The target was an EthD family reductase from Agromyces: MDEVKLSLIIEVPARPVEFESAFPALLDLAGTMPGLLRIETARIFPCRDGSPSPVHRTLDLYFDSYRTASRATDTPLAKTFFDGLTGAGGRFTRLLGHVETHATACAVPSGMQWPAREAALAGQAA

The starting binder was a nanobody, numbered here sequentially along its chain: QVQLQESGGGLVQAGGSLRLSCAASGSIASIGIWGWYRQAPGKQREFVAISLDFLTDYAGSVKGRFTISRDNAKNTVYLQMNSLEPEDTAVYYCNVLRNFRDYWGQGTQVTVSA

Here is the predicted structure of the unmutated complex.
């Protein structure tokens, strides 16, 4: 089953320093969601032309399924977390999505030795 | 090592009030999120109240009757429990959540008689 993630796209708050002061506690609170596999967050760079990005941070919460994510986000502490983001001055968009992972390693050229014709093995084909 | 010490539990008649206190000691550089949880006999531990610097929240069953407050200078959190009902009978636990780690107190018994 593919992982599911809840992505929060957090706009630049009116008082970014105050938001950032609150953010570690909000991360701790997000960590209480049942079934959460991991958290990733990113501070967003300025746009390529040097202008400010409209997005301040992204926050991604990973789960093993849609059902797990849906249940975790309906808990009382999860509601406190979302209210806390708003209370700290964060406006955000919630997006729930299937995670797709694409490898980008170089392919081995055709004709090079690899058990020849066998039979690429499932445990070795990873 | 962080230690949390609850106090203020006891026996009270329905409709009564109690105030629980929880003080932190040990080497916490800063206190994160304070919480109160409870566990009734034969039940799982359940959320009661939580306090961040800018937000408090409560379980639906206690909203309007219980109030969490904190004194950061004393590293202490309080739970004011009003209009107590027999269903509030439980061991009440103080909790601190910091850097994804939970710290728990030993619990204090609250018993509400009919």
């Amino acid at each position: 089953m593919d992982e599911v993630k809840l992505s929060l796209i957090i706009e630049v708050p009116a008082r970014p320093v105050e938001f950032e002061s609150a953010f570690p506690a909000l991360l701790d609170l997000a960590g209480t969601m049942p079934g959460l596999l991991r958290i990733e967050t990113a501070r967003i760079f300025p746009c390529r032309d040097g202008s400010p990005s409209p997005v301040h941070r992204t926050l991604d919460l990973y789960f093993d399924s849609y059902r797990t994510a849906s249940r975790a986000t309906d808990t009382p502490l999860a509601k406190t977390f979302f209210d806390g983001l708003t209370g700290a001055g964060g406006r955000f968009t919630r997006l729930l999505g299937h995670v797709e992972t694409h490898a980008t390693a170089c392919a081995v050229p055709s004709g090079m030795q690899w058990p020849a014709r066998e039979a690429a093995l499932a445990g070795q084909a990873a | 090592q962080v230690q949390l010490q609850e106090s203020g539990g006891g026996l009270v008649q329905a409709g009564g009030s109690l105030r629980l206190s929880c003080a932190a000691s040990g080497s916490i550089a800063s206190i994160g999120i304070w919480g109160w949880y409870r566990q009734a006999p034969g039940k799982q531990r359940e959320f009661v109240a939580i306090s961040l610097d800018f937000l408090t929240d409560y379980a639906g069953s206690v909203k309007g009757r219980f109030t969490i407050s904190r004194d950061n200078a004393k590293n202490t959190v309080y739970l004011q429990m009003n209009s107590l009902e027999p269903e509030d009978t439980a061991v009440y636990y103080c909790n601190v959540l910091r850097n994804f780690r939970d710290y728990w107190g030993q619990g204090t018994q609250v018993t509400v008689s009919a």

All structures here were generated by a model, and all effects on binding were predicted by scoring them, with nothing measured.

We begin with Ile50→Leu/Arg98→Leu. In the starting nanobody, our first parent, Ile50 in CDR2 brushed the target's Leu29, Leu77 and Thr80, while Arg98 in CDR3 grazed its Asp28. By the score, this design was far inferior. The model could not place it reliably, and such faint original contacts did not explain why.

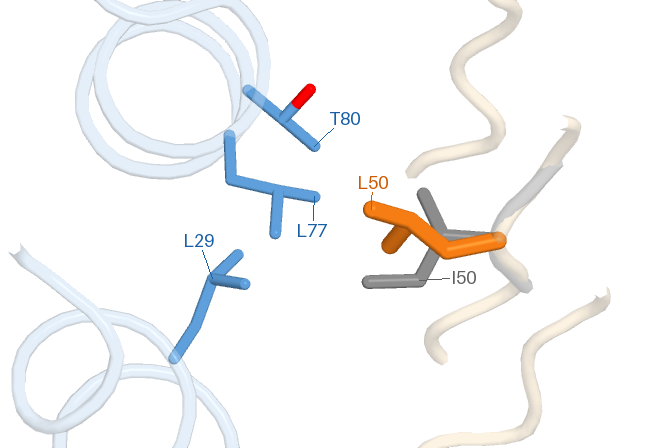
Ile50→Leu, overlaid on the parent's pose beside target Leu29, Leu77 and Thr80, with the old side chain gray, the new one orange and target residues blue. Each close-up shows one of several predicted models, with close polar atoms joined by dashes; the text goes by what most predictions agree on, which may be fewer bonds.

The second design, Leu55→Trp/Leu97→Phe, enlarged two leucines. Leu55 in CDR2 had rested against the target's Thr80 and Asp83, and Leu97 in CDR3 against its Asp28. It scored far below the parent and had no dependable binding position. Either ring might have crowded the target's helices.

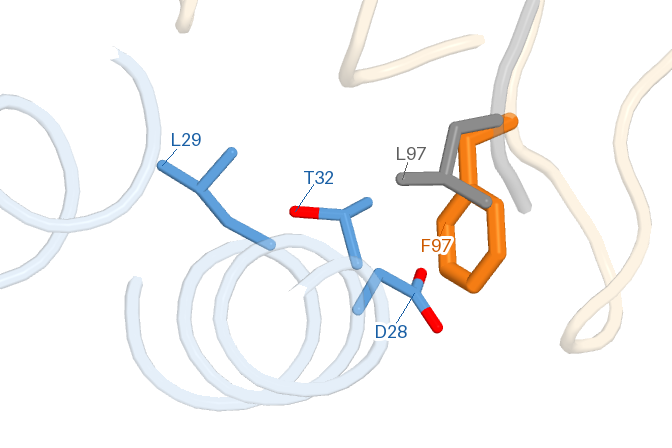
Leu97→Phe, overlaid on the parent's pose, with target Asp28, Leu29 and Thr32.

Next came Asp57→Thr/Phe100→Arg. Asp57 in CDR2 had touched and hydrogen-bonded to the target's Thr80, close to its Asp83. Phe100 in CDR3 had covered target Leu27, Asp28, Gly31 and Ile39, with a backbone hydrogen bond to Asp28. The result was far inferior, again without a trustworthy complex. Arginine may have suited that largely nonpolar patch poorly, though the threonine could also have contributed.

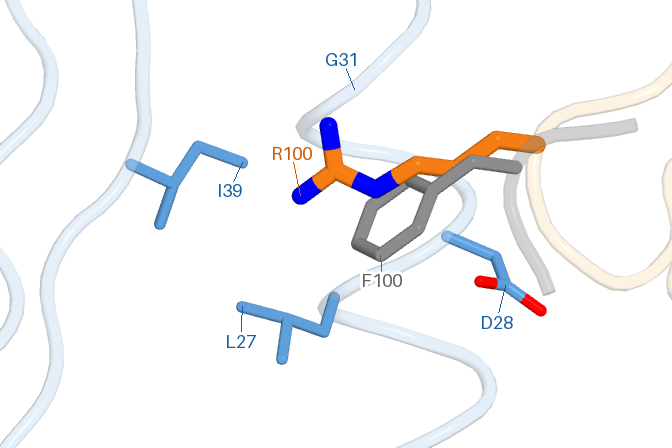
Phe100→Arg, shown with target Leu27, Asp28, Gly31 and Ile39.

Asp57→Asn was then made alone, replacing the carboxylate that bonded to the target's Thr80 and sat near the like charge of its Asp83. This design was far superior by the score and became the parent. Asn57 kept the contact and hydrogen bond with Thr80 and added a bond to the backbone of target Pro76. Elsewhere, the binder's Ile50 settled against Thr80 and its Leu97 reached Leu29, while its Phe54 lost touch with Leu26. The amide probably helped in two ways: it removed the repulsion while preserving shape, and it could donate a hydrogen bond, which a charged aspartate side chain cannot.

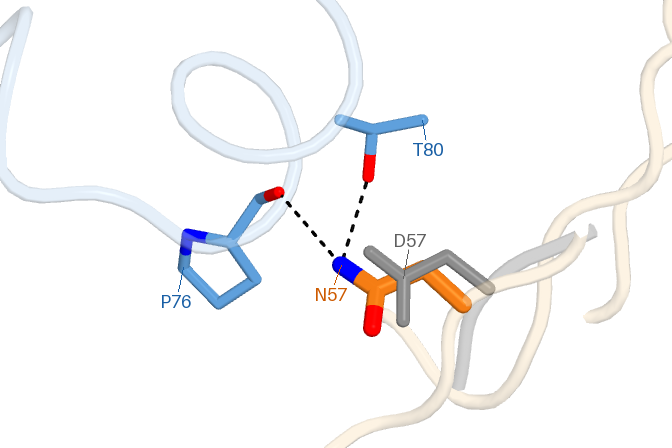
Asp57→Asn, shown with target Pro76 and Thr80.

Arg98→Lys/Phe100→Lys put two lysines into CDR3, where Arg98 had skimmed the target's Asp28 and Phe100 had spanned the patch from Leu27 to Ile39. The score judged it inferior. Lys98 remained a marginal contact, and Lys100 retained only the backbone bond to Asp28. The loss of the ring's nonpolar contacts was the likeliest cost.

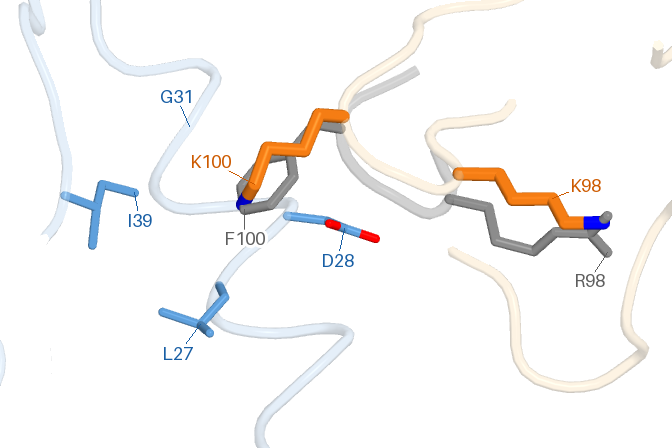
Arg98→Lys/Phe100→Lys, shown with target Leu27, Asp28, Gly31 and Ile39.

With Asp53→Pro/Phe54→Trp we return to CDR2. Asp53 had no lasting contact with the target, whereas Phe54 lay against its Ala22, Gly84, Gly87 and Ala88. This pair proved superior and was carried forward. Trp54 kept those neighbors, reached target Leu26 and hydrogen-bonded to the backbone of Gly84, while Pro53 stayed clear of the target. Glycines and alanines leave room on a helix surface and expose its backbone, which plausibly suited a broad indole with an NH to donate. Proline might also have stiffened the loop, so neither substitution could take sole credit.

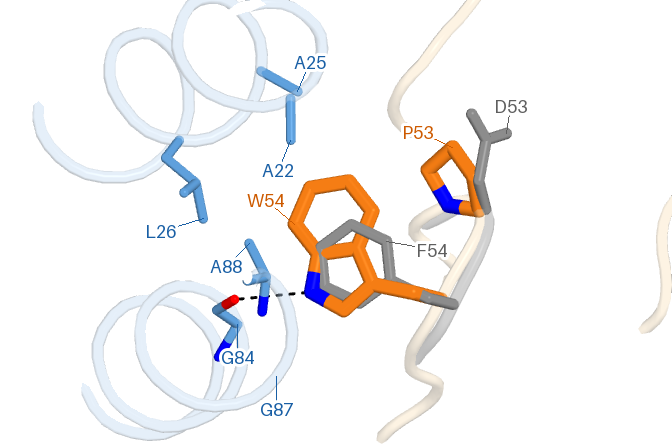
Asp53→Pro/Phe54→Trp, shown with target Ala22, Leu26, Gly84, Gly87 and Ala88.

In the new parent, the binder's Leu97 touched target Asp28, Leu29 and Thr32, and Arg98 still only skirted Asp28. Leu97→Phe/Arg98→Ala changed both. It was far inferior by the score, and no credible arrangement emerged. A rigid ring may not have fitted where leucine met the helix, although the alanine's part was unknown.

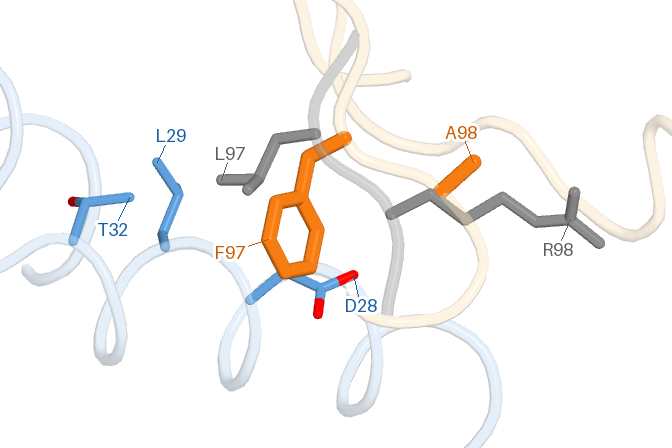
Leu97→Phe/Arg98→Ala, overlaid on the parent's pose, with target Asp28, Leu29 and Thr32.

Leu97→Phe/Phe100→Tyr altered the same leucine and added a hydroxyl to the ring that covered the target's Leu27, Asp28, Gly31 and Ile39. This design, too, was far inferior and could not be placed with confidence. Because Phe97 had already appeared in other unplaceable designs, the result said little about tyrosine itself.

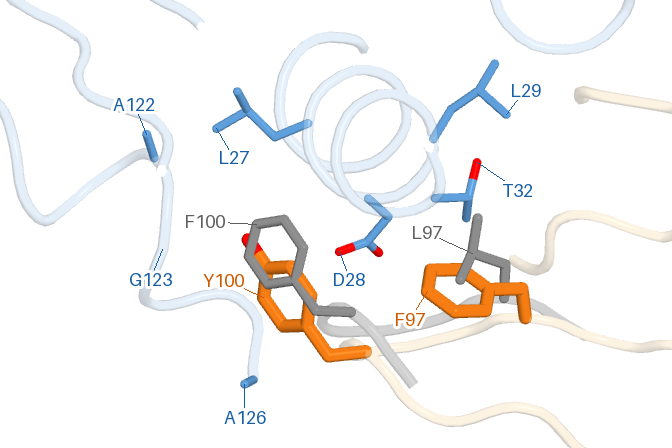
Leu97→Phe/Phe100→Tyr, with target residues including Leu27, Asp28, Leu29 and Thr32.

Arg98→Ser/Phe100→Ala shortened two CDR3 side chains, one at the fringe of the target's Asp28 and the other spread across its Leu27, Asp28, Gly31 and Ile39. The design came out inferior. Ser98 still grazed Asp28, and Ala100 kept the backbone bond but none of the ring's other contacts. As with lysine, the main chain seemed able to hold its place without making up for the missing ring.

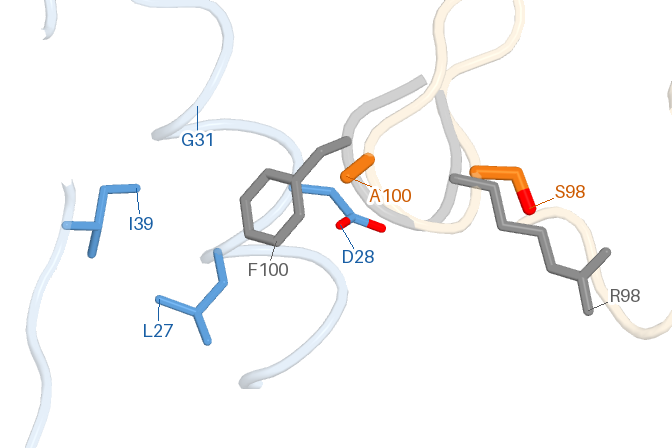
Arg98→Ser/Phe100→Ala, shown with target Leu27, Asp28, Gly31 and Ile39.

Leu55→Lys placed a positive charge in CDR2, where the leucine leaned on the target's Asp83. By the score it was far inferior. Lys55 formed no salt bridge and only brushed target Thr80, and the whole nanobody shifted. Its Ile33, Pro53 and Trp54 gained contacts with target Ala25, Asp28 and Leu29, but its framework Phe47 left Pro76 and Leu77, and its Ile50 left Thr80. The leucine had apparently provided a nonpolar support that a flexible, charged chain could not, even beside an acid.

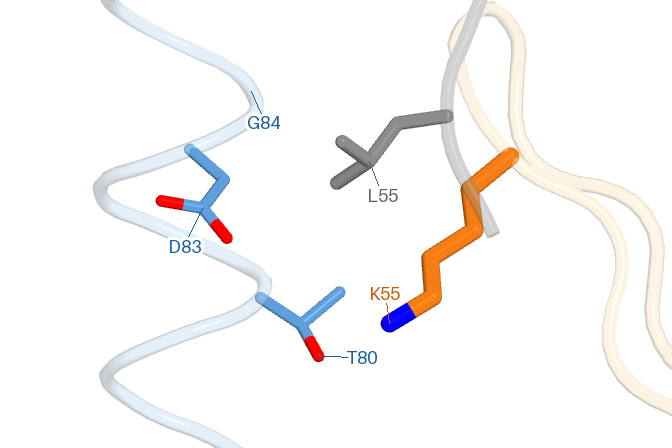
Leu55→Lys, shown with target Thr80, Asp83 and Gly84.

Ile50→Leu/Leu55→Tyr followed, replacing the binder residues that rested on target Thr80 and Asp83, respectively. It was inferior to the parent. Yet Leu50 touched both Leu77 and Thr80, and Tyr55 lay along Thr80, Asp83 and Gly84, with a hydrogen bond to Asp83. The binder's Leu52 also reached Thr80, while its Phe47 lost Leu77. That loss may have mattered, but the contacts, richer overall, did not readily explain the outcome.

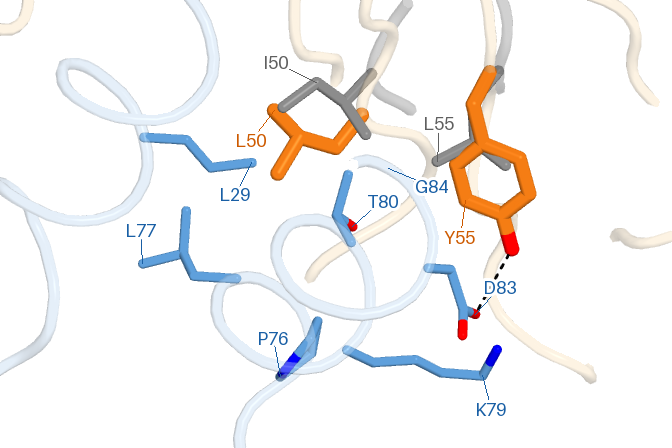
Ile50→Leu/Leu55→Tyr, with target residues including Leu77, Thr80, Asp83 and Gly84.

Ile33→Leu/Leu97→Phe involved CDR1, whose Ile33 touched the target's Ala25 and Leu29, along with the CDR3 leucine on its Asp28, Leu29 and Thr32. The score put this design far below the parent, and its placement was unreliable. Phe97 had now accompanied that result with four different partners, making it the natural suspect, though it was never tested alone.

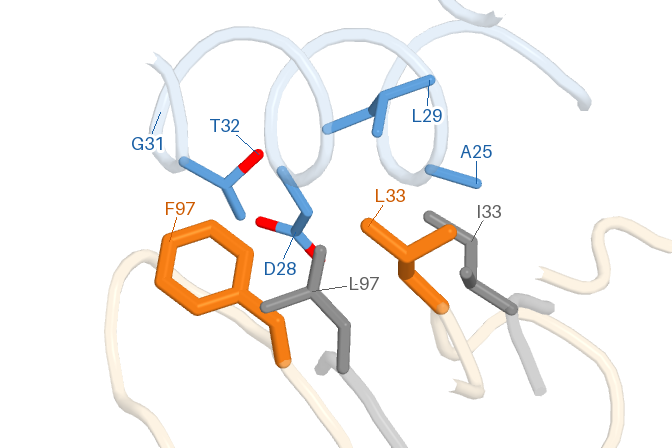
Ile33→Leu/Leu97→Phe, shown with target Ala25, Asp28, Leu29 and Thr32.

In Ile50→Leu/Phe100→Pro, the outgoing residues were the isoleucine against target Thr80 and the phenylalanine that both covered the Leu27 patch and bonded to Asp28 through its backbone. This was a far inferior design. Leu50 touched target Leu29, Leu77 and Thr80, but Pro100 made no stable contact. The binder's Asn99 still touched Asp28 but lost its own backbone bond to it, and Phe47 lost Leu77. Proline lacks a backbone NH and restricts a loop's shape, so it probably disrupted the bonds that lysine and alanine had spared.

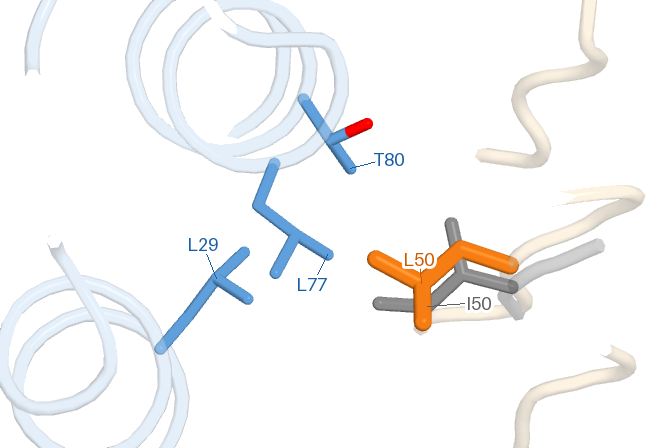
Ile50→Leu, shown with target Leu29, Leu77 and Thr80.

Arg98→Lys was then tried by itself, at the CDR3 position that only skimmed the target's Asp28. The score was essentially unchanged, and the parent was retained. Lysine made the same slight contact. This suggested that Phe100→Lys had caused the decline in the earlier double-lysine design.

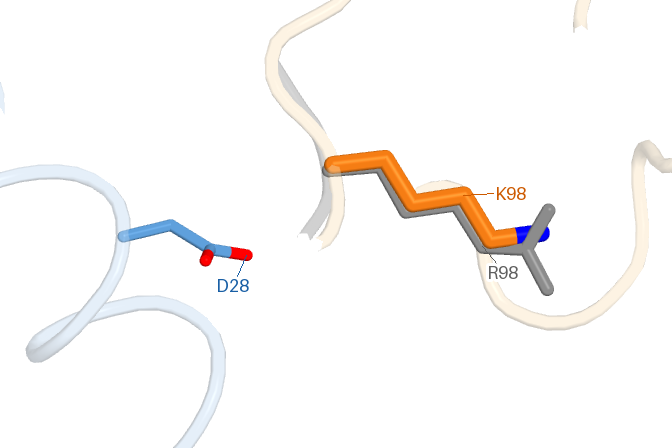
Arg98→Lys, shown with target Asp28.

Leu52→Trp/Phe100→Ile enlarged a CDR2 residue lying against target Leu29 and replaced the ring over Leu27, Asp28, Gly31 and Ile39 with a branched chain. The design was far inferior, and the model found no convincing complex. Crowding by tryptophan or poor coverage by isoleucine could each have been responsible.

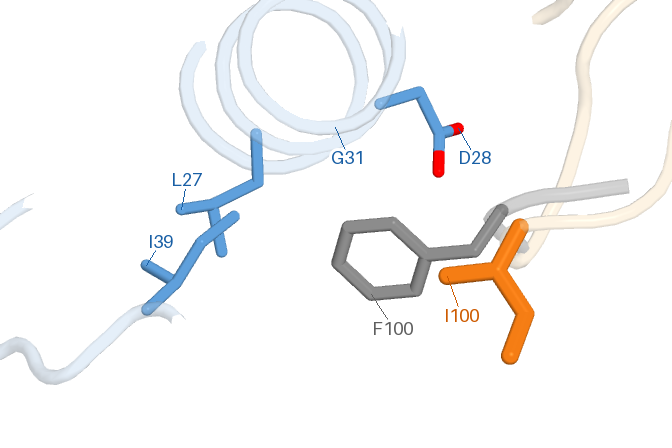
Phe100→Ile, overlaid on the parent's pose, with target Leu27, Asp28, Gly31 and Ile39.

Gly32→Val/Leu55→Ile added a side chain in CDR1, where glycine had made no consistent contact, and reshaped the leucine on the target's Asp83. The score rated it superior, and it became the parent. Val32 now met target Ala25, and Ile55 touched Gly84 as well as Asp83. Both compact, nonpolar side chains seemed to fill small gaps against the helices, though their separate contributions were unknown.

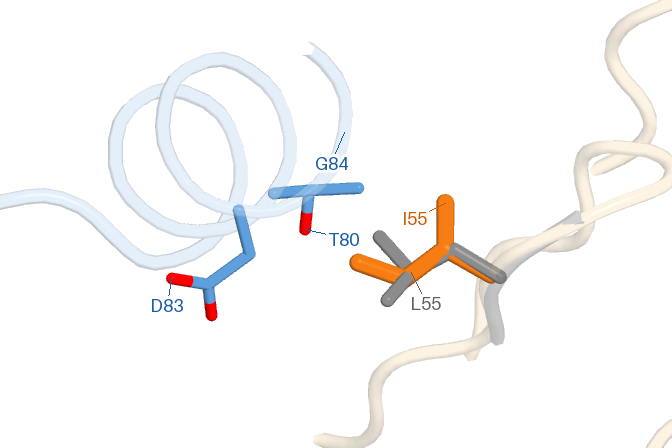
Leu55→Ile, shown with target Thr80, Asp83 and Gly84.

Val32→Phe/Ile33→Arg changed the valine on target Ala25 and the adjacent isoleucine on Ala25 and Leu29. By the score it was far inferior, with no reliable position on the target. The ring may have been too large, or arginine may have brought a charge against a nonpolar surface with nothing to balance it.

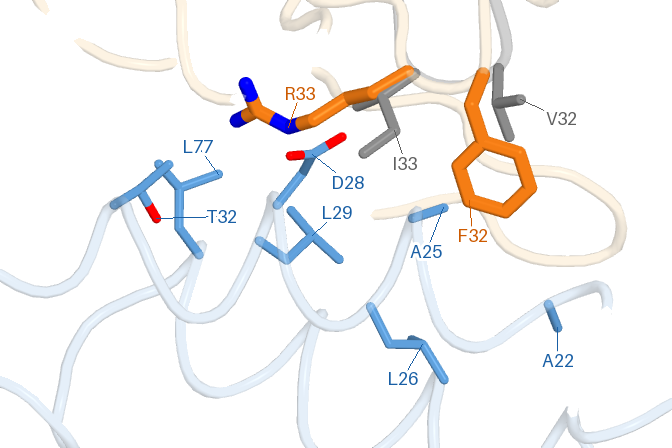
Val32→Phe/Ile33→Arg, overlaid on the parent's pose, with target residues including Ala25, Leu26, Asp28 and Leu29.

The best design overall therefore carried Gly32→Val/Asp53→Pro/Phe54→Trp/Leu55→Ile/Asp57→Asn. It was far superior to the start by the score, and its interface was predicted with confidence.

Its sequence was: QVQLQESGGGLVQAGGSLRLSCAASGSIASIVIWGWYRQAPGKQREFVAISLPWITNYAGSVKGRFTISRDNAKNTVYLQMNSLEPEDTAVYYCNVLRNFRDYWGQGTQVTVSA

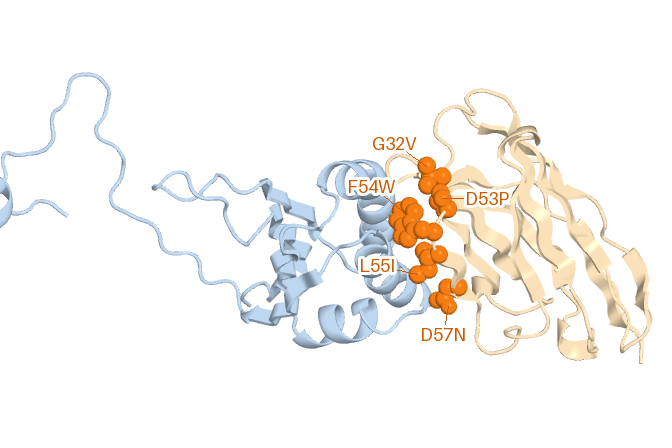
The final complex, with the target pale blue, the binder pale orange and the side chains that differ from the start as orange spheres.

So what did this target want from a binder? The predictions favored close nonpolar coverage of two helical stretches, secured by a few hydrogen bonds. Along the target's Pro76 to Ala88, the clearest preference was for a neutral amide at binder position 57, bonding to Thr80 and the Pro76 backbone. Tryptophan at 54, introduced with proline at 53, covered the glycines and alanines and bonded to Gly84. Position 55 did best with a branched aliphatic side chain, while the binder's Phe47 and Ile50 rested on Pro76, Leu77 and Thr80.

Along the target's Ala22 to Thr32, the predictions favored modest aliphatic residues on the binder: Val32, Ile33, Leu52 and Leu97. They also favored keeping its Phe100 over target Leu27, Gly31 and Ile39, with the backbone at 99 and 100 free to bond to Asp28. Binder position 98 was peripheral and accepted lysine in place of arginine.

The predictions argued most directly against aspartate at binder position 57 and lysine at 55. On the weaker evidence of paired substitutions, they also disfavored phenylalanine at 97, leucine at 50, extra bulk at 52 or 55, a bulky and charged pair at 32 and 33, and the replacements tried for Phe100, notably proline. Although the site held two aspartates, no design that added a lysine or arginine near them improved the predicted binding.